# Changing a minibinder against a glyoxalase superfamily protein

The target is a glyoxalase/bleomycin resistance protein/dioxygenase superfamily protein from Bacteroidota, or possibly one domain of it.

Target sequence: MLQLNHLSLSVPDVAATKAVFEEFFGFTCKTIKGDNVIAVLRGEGNQCVVLTTQKQTEAYPKDFHFGFIVKTQSEVDDTYQKLAQAGFAGEAPRKIRDSYGFYFHIPGNILTEVSCPL

Starting binder: GDEEEEEAESEEERELNRMIIAILKQQLASWMEYGGDEDDPEVKQLKKLLQEEMDEAEAQDAKEALKNQ

Structure prediction before any mutation:
């Protein structure tokens, strides 16, 4: 059975993006190398996110995104408030089909979603 | 006990090192495919970091081999 092992993201500022994952999404930095070139983060379960420095000419498609699922609407709202207070402004959470959530951008202008099922 | 816990932590460090090597190799290959130049300072920096991680892996393998003798 195949399982998603990791997500590798190229970002313009590894340390800044690392801080977002640590502060808001419960990740722990296991290692960072090359003075801000690559960082390996571990989250809940076996989730692994790798951040690498972005070459200036690289960009993700505008619709590229990933998301975090939480259990309740209250947790979505709490996450939104923490991110908004830290300056990651986006539209407030709303119902979208079978979920409740919101979108925002992490450093590097990468679209990210936090939602819960309804 | 403590020896099993310390060995597991050492194996995790080797796994992270191997993961970093694989990712840096892929990133370097991608940069070179999309018009990268060997004289590019960013390419040189990436190659230097990759070499440092590979040297570390070789040192760890040698240390592990001595433990198994």

All structures here are models, and the effects on binding are computed estimates that no experiment has tested.

## The binder's two helices and their connecting loop

What does p.Glu12Ala + p.Leu46Ile do to the starting binder?

Prediction: The mutant ranks worse, so the starting binder remains the template, the best design so far. Glu12 in helix 1 grazes target Lys30, whereas alanine has no stable contact. In helix 2, leucine and isoleucine at 46 both just brush target Val37. Binder Ile20 and Leu24 lose their packing against target Ile38, which may outweigh new contacts from binder Gln27 and Trp31. Neither change can be blamed individually.

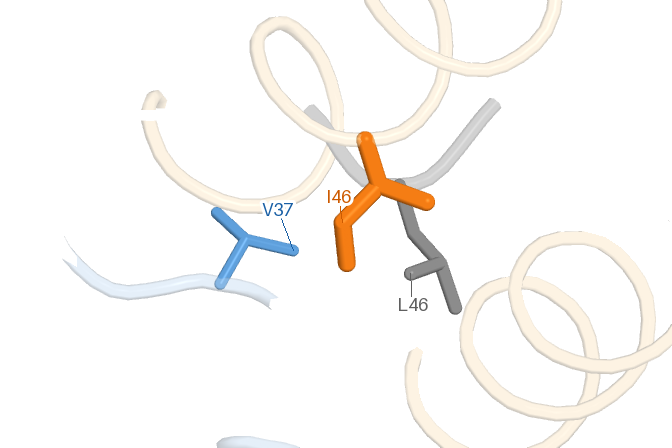
The p.Leu46Ile change beside target Val37, with the old side chain gray, the new one orange and target residues blue. The close-ups each come from a single predicted structure, whose polar contacts are dashed; some don't hold up in repeat predictions, and the text doesn't count them.

How does the binder's loop respond to p.Gly36Tyr?

Prediction: Computed binding goes up, and this mutant becomes the template. Glycine has no side chain and makes no lasting contact, while tyrosine lies against Lys55 in a target loop. Lysine has a long hydrocarbon stem beneath its charged tip, and covering it with an aromatic ring probably accounts for the gain.

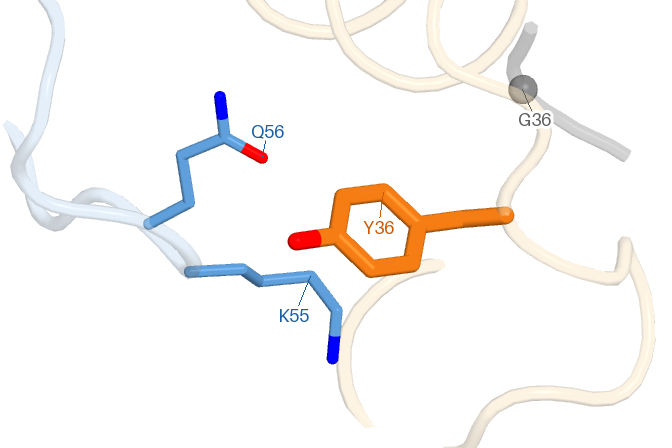
The p.Gly36Tyr change with target Lys55 and Gln56.

What follows from p.Glu42Gln in helix 2?

Prediction: The mutant ranks about level with the template, which is kept. Glu42 rests against target Lys55 and forms a salt bridge with it. Glutamine, similar in size but neutral, keeps the packing and offers a hydrogen bond instead. The charge here seems dispensable, perhaps because binder Asp40 also pairs with that lysine.

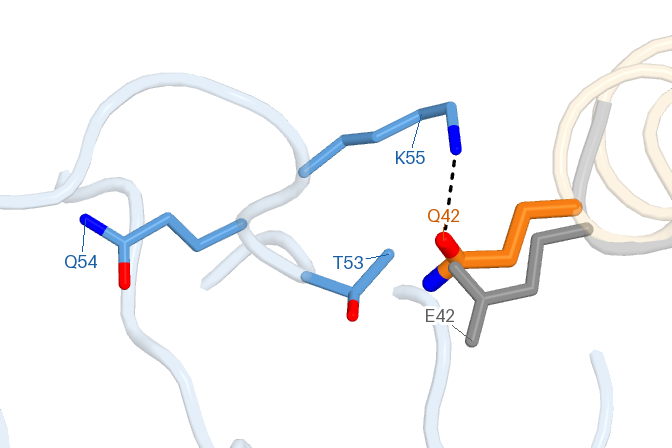
The p.Glu42Gln change with target Thr53, Gln54 and Lys55.

How does p.Tyr34Phe + p.Asp40Phe compare with the template?

Prediction: It is inferior by the score and is dropped. Binder Tyr34, late in helix 1, packs against target Gln56 and hydrogen bonds to it. Phenylalanine lacks the hydroxyl and sits against target Lys55 and Glu58 instead. In the binder's loop, Phe40 gives up the aspartate's salt bridge to Lys55 and finds no replacement. Binder Tyr36 also leaves Lys55, and Gln27 loses a hydrogen bond to the backbone of target Thr53. The lost polar contacts are a plausible cause, though this mutant cannot separate the changes.

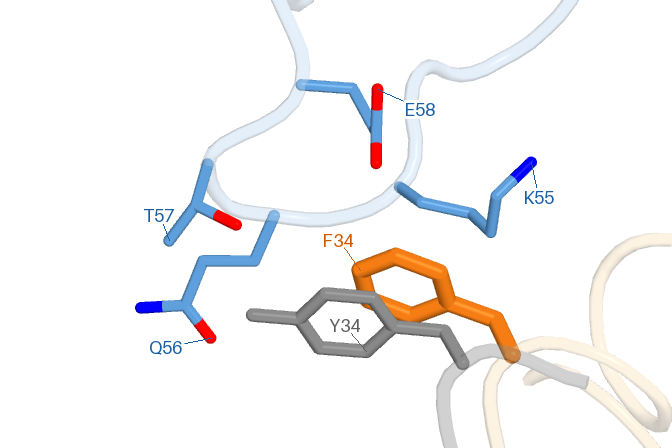
The p.Tyr34Phe change with target Lys55, Gln56, Thr57 and Glu58.

What is the effect of p.Leu28Ile in helix 1?

Prediction: The change is expected to hurt, and the template stays. Neither side chain holds a contact with the target, so direct interactions do not explain the result. Isoleucine branches close to the backbone and suits a helix less well, which might disturb its neighbors. Binder Leu24 does lose target Ile38, and Tyr34 no longer rests on target Gln56, although Tyr36 gains a hydrogen bond to target Thr57.

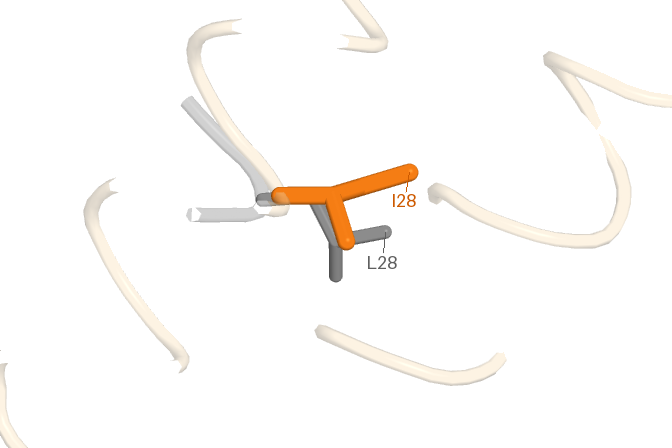
The p.Leu28Ile change, with no target residue near enough to be drawn.

What happens with p.Asp40Lys in the binder's loop?

Prediction: Computed binding goes down, so aspartate is retained. Its salt bridge to target Lys55 disappears, and the new lysine has no settled partner. Binder Tyr34 also loses its packing on target Gln56. Losing the charge pair is the simplest explanation, and repulsion between the lysines could add to it.

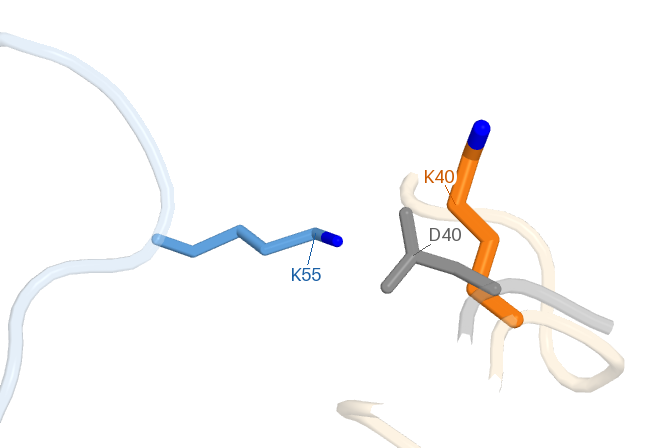
The p.Asp40Lys change with target Lys55.

## The region around target Val37 and Thr52 to Lys55

How does helix 1 take p.Gln27Tyr + p.Trp31Tyr?

Prediction: The mutant ranks far worse and is set aside. Gln27 hydrogen bonds to the backbone of target Thr53. Tyrosine instead packs against target Thr52 and bonds to target Ser8 and Ser10. At binder position 31, the smaller ring loses the tryptophan's hold on target Lys55, and binder Glu42 loses its salt bridge there too. New hydrogen bonds apparently cannot offset this rearrangement, though either change could be responsible.

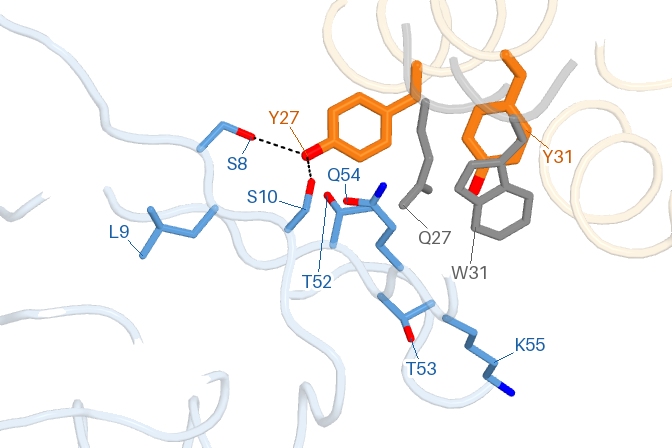
The p.Gln27Tyr + p.Trp31Tyr changes with target Ser8, Ser10, Thr52, Thr53 and Lys55 among the residues drawn.

What does p.Gln45Thr do in helix 2?

Prediction: Computed binding is essentially unchanged, and the template stands. Gln45 hydrogen bonds to the backbone of target Gly34 and leans on target Val37. The shorter threonine only skims Val37. The lost bond seems to be worth little, perhaps because water can satisfy the same groups.

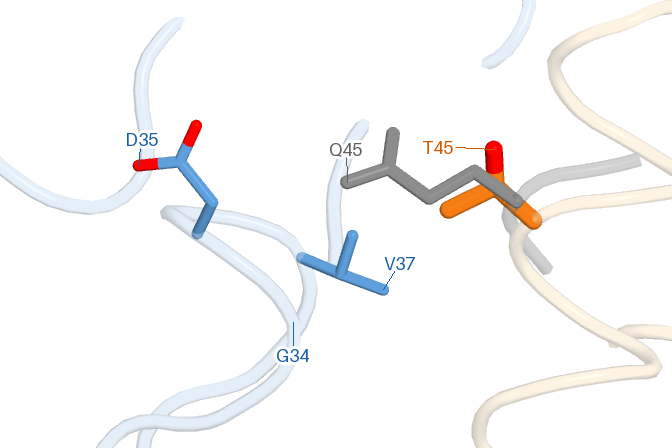
The p.Gln45Thr change with target Gly34, Asp35 and Val37.

How does p.Asp40Phe fare by itself?

Prediction: It ranks worse than the template and is not kept. The salt bridge to target Lys55 goes, and the ring makes no stable contact. Binder Ser30 and Tyr34 pick up contacts with Lys55, while Gln27 loses its bond to the target Thr53 backbone. This change is therefore unfavorable even without p.Tyr34Phe. Since lysine also ranks worse here, the common cause is probably the missing acid.

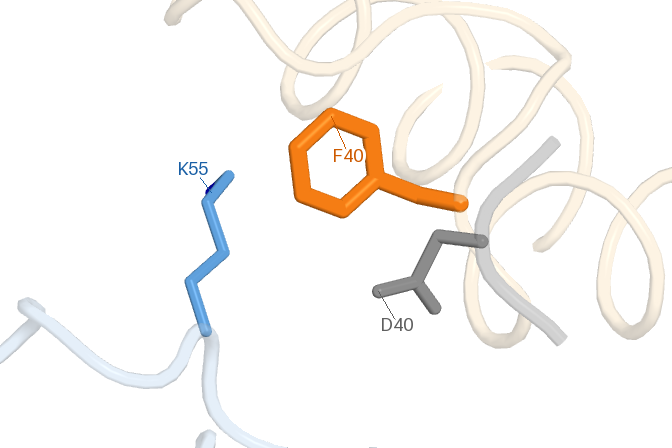
The p.Asp40Phe change with target Lys55.

## Helix 1 on the target's strands

What comes of p.Leu24Val + p.Asp40Asn?

Prediction: The pair is expected to hurt, leaving the template as it is. Leu24 packs against target Ile38, which the shorter valine scarcely reaches. Asparagine keeps the shape of binder Asp40 without its charge and loses the salt bridge to target Lys55. Binder Glu42 loses its bridge as well. The result fits a need for an acid at 40, but thinner packing at 24 may contribute.

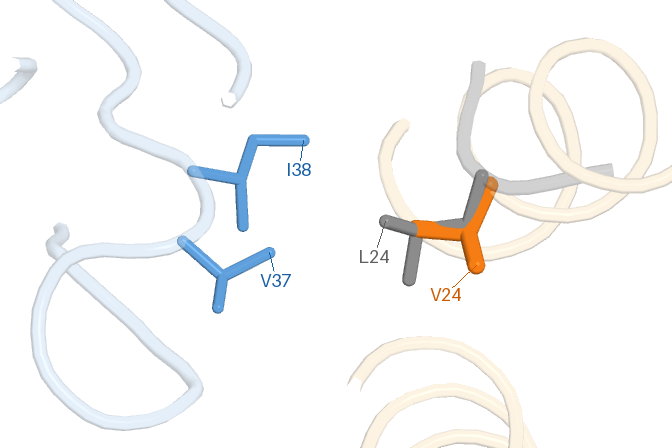
The p.Leu24Val change with target Val37 and Ile38.

Where does p.Ile23Trp leave the design?

Prediction: The mutant is inferior by the score and is discarded. Tryptophan touches target Ile38 and Val50, just as isoleucine does. However, binder Ile20 comes away from target Val40, and Leu24 from Ile38. The bulky ring may prop the helix off this hydrophobic surface at its neighbors' expense.

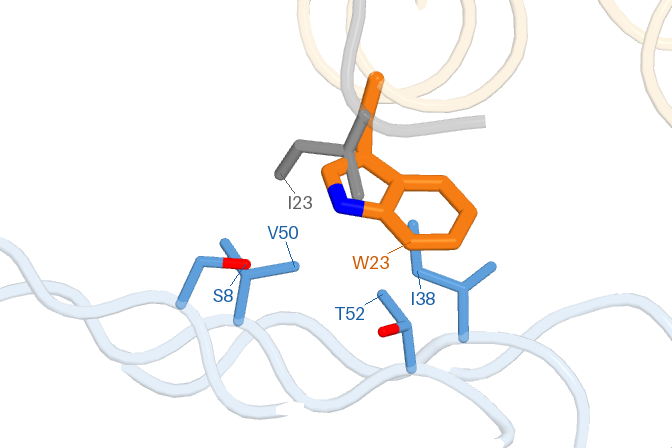
The p.Ile23Trp change with target Ser8, Ile38, Val50 and Thr52.

What is the result of p.Ile20Ala + p.Glu42Asp?

Prediction: Computed binding goes down sharply, and the template is unchanged. Ile20 nestles among target Lys33, Ile38 and Val40, while alanine makes only glancing contact with the latter two. Binder Asp42 preserves both the packing and the salt bridge with target Lys55, though binder Gln45 loses its backbone hydrogen bond. The gap left at 20 is the likelier cause, but neither change is tested alone.

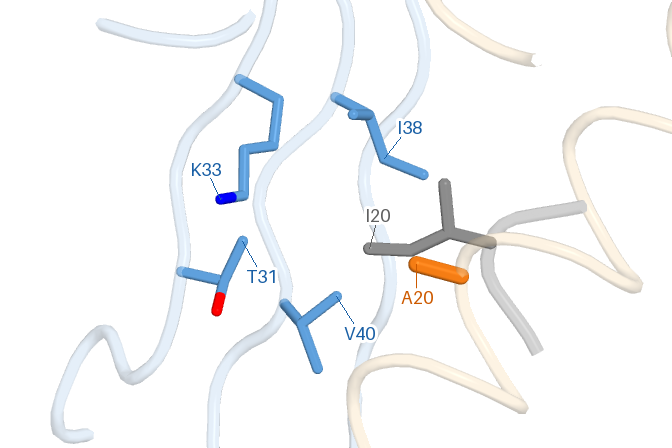
The p.Ile20Ala change with target Thr31, Lys33, Ile38 and Val40.

How does the binder respond to p.Met19Ala + p.Asp40Gln?

Prediction: This mutant is far inferior by the score and is not carried forward. In the template, Met19 lies against target Cys48 and Val50, and Asp40 pairs with target Lys55. The mutant cannot be placed reliably on the target, so its contacts are unknown. Removing hydrophobic bulk and a charge at separate parts of the interface may leave too little to hold it in position.

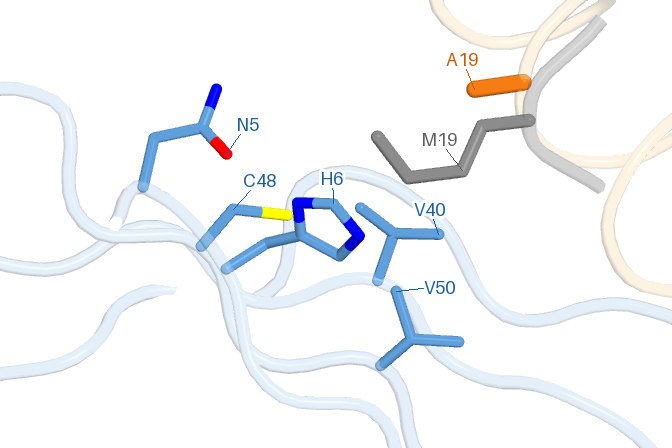
The p.Met19Ala change with target Asn5, His6, Val40, Cys48 and Val50.

## The target's Gln54 to Glu58 loop and the neighboring strands

What does p.Gln27Arg do in helix 1?

Prediction: The change is expected to help, and the mutant takes over as the template. Arginine keeps the glutamine's hydrogen bond to the target Thr53 backbone. It also packs against and hydrogen bonds to target Thr52, and forms a salt bridge with target Glu58. Binder Trp31 gains a bond to Glu58, and Tyr34 shifts from target Gln56 to Thr57. Arginine's reach and positive charge probably let it add partners while retaining the backbone contact.

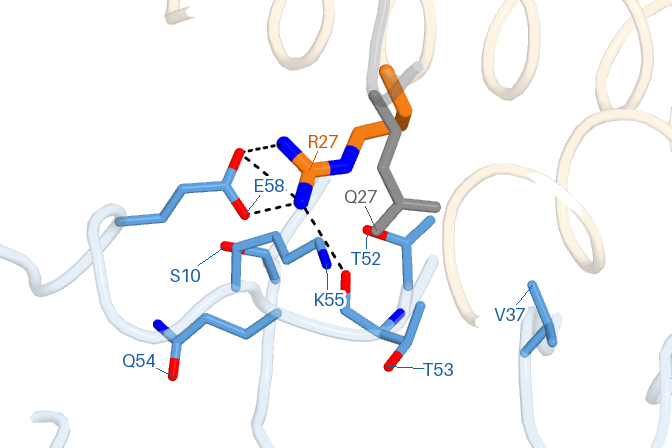
The p.Gln27Arg change with target Thr52, Thr53 and Glu58 among the residues drawn.

How does p.Tyr36Asp in the binder's loop compare?

Prediction: Computed binding goes down, so tyrosine stays. Tyr36 covers target Lys55 and hydrogen bonds to target Thr57. Aspartate still touches Lys55 and forms a salt bridge with it, but the Thr57 bond is gone, as is binder Tyr34's packing there. With binder Asp40 and Glu42 already beside the lysine, another acid may offer less than a broad ring with a hydroxyl.

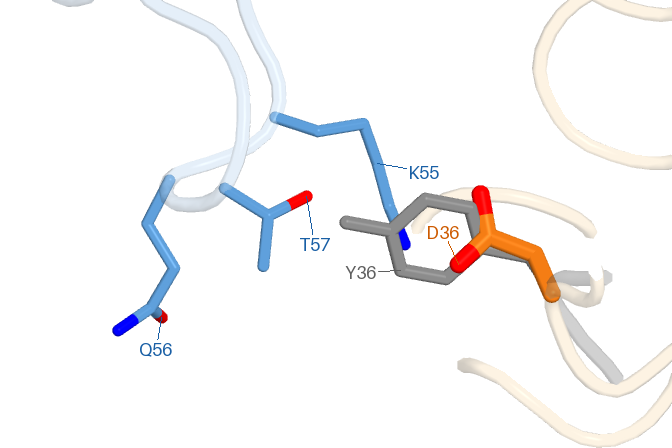
The p.Tyr36Asp change with target Lys55, Gln56 and Thr57.

What happens to helix 1 with p.Met19Phe + p.Tyr34Gln?

Prediction: The mutant is superior by the score and becomes the new template. Phe19 keeps the methionine's contacts with target Cys48 and Val50 and trades target Val40 for His6. Binder Gln34 gives up the tyrosine's packing on target Thr57 to rest against and hydrogen bond with target Glu58. Binder Leu16 also reaches target Thr31. A rigid ring may fit the strands better, and an amide suits the acidic Glu58, but the credit cannot be divided.

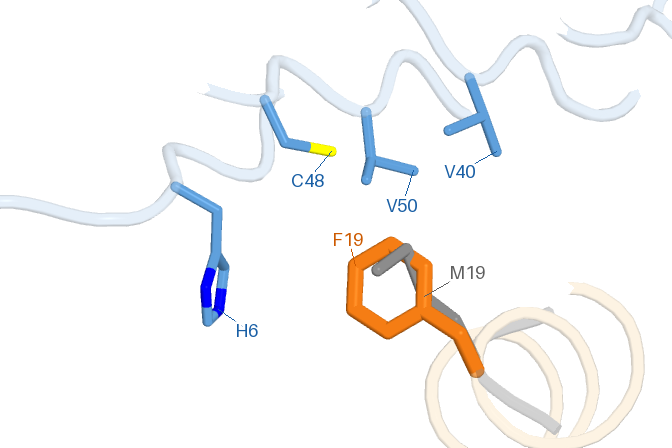
The p.Met19Phe change with target His6, Val40, Cys48 and Val50.

What is the effect of p.Glu42Met in helix 2?

Prediction: The change is expected to make little difference and is not adopted. Methionine loses the salt bridge to target Lys55 but lies against both that residue and target Thr53. As with glutamine, a neutral side chain of similar reach seems able to stand in for glutamate.

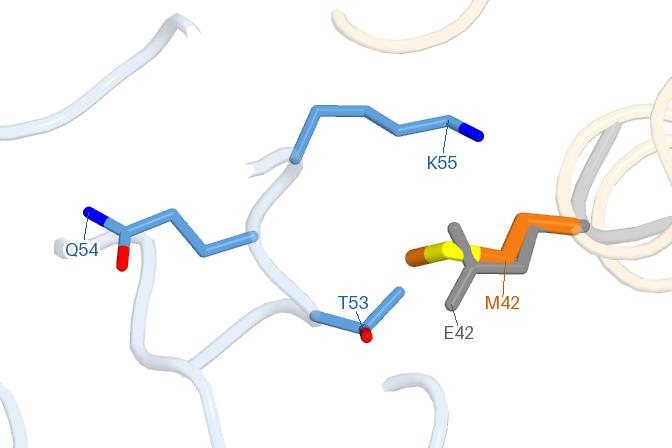
The p.Glu42Met change with target Thr53, Gln54 and Lys55.

How does p.Leu16Asn + p.Ile23Thr fare in helix 1?

Prediction: It ranks about the same, and the template is kept. Asn16 retains the leucine's contact with target Val40, loses target Thr31 and hydrogen bonds to target Arg42, which binder Glu12 and Glu15 now also engage. Thr23, branched like isoleucine, still meets target Ile38 and Val50 and adds Thr52. Meanwhile, binder Ile20 leaves target Lys33, and Arg27 loses its bond to Thr52. Gains and losses may simply cancel.

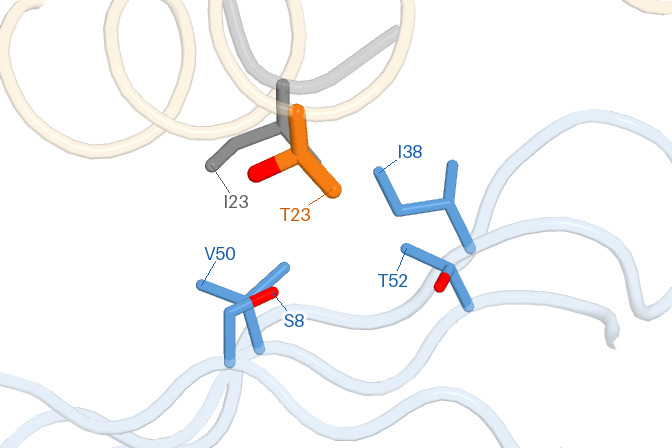
The p.Ile23Thr change with target Ser8, Ile38, Val50 and Thr52.

## The whole interface

The best design carries p.Met19Phe + p.Gln27Arg + p.Tyr34Gln + p.Gly36Tyr. It ranks far better than the starting binder, and its interface is predicted with confidence.

Final binder: GDEEEEEAESEEERELNRFIIAILKQRLASWMEQGYDEDDPEVKQLKKLLQEEMDEAEAQDAKEALKNQ

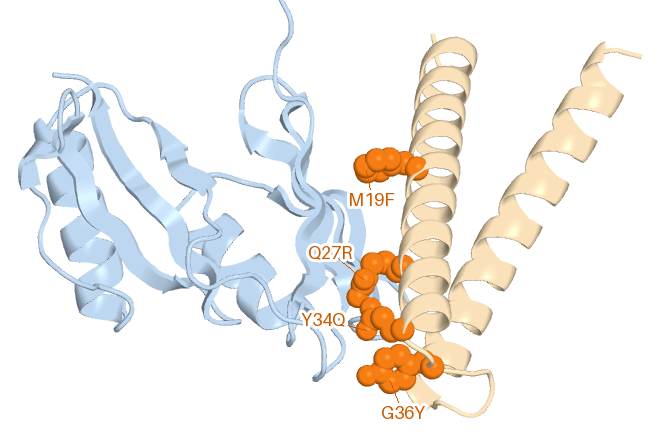
The final complex, with the target pale blue, the binder pale orange and side chains that differ from the start as orange spheres.

What does this target want from a binder?

Along the target's strands, the predictions favor close hydrophobic packing from helix 1. Binder Phe19 covers target His6, Cys48 and Val50, while Ile20, Ile23 and Leu24 gather around target Ile38. Binder Leu49 and Glu53 flank this patch at target Lys33, although neither is varied.

Toward the target's loop, they favor a long, positive Arg27 that reaches target Thr52, Thr53 and Glu58. Target Lys55 is best served by aromatic binder residues, Trp31 and Tyr36, together with an acid at binder position 40. Gln34 supplies a polar partner for Glu58, though its benefit is seen only alongside Phe19. Binder positions 42 and 45 are more tolerant, as are 16 and 23 when changed together to asparagine and threonine.

The predictions argue against replacing Asp40 with a neutral or positive residue, and against tryptophan at 23, isoleucine at 28 or aspartate at 36. Shrinking 19, 20 or 24, or putting tyrosine at both 27 and 31, also looks unfavorable, though that evidence comes only from combined changes.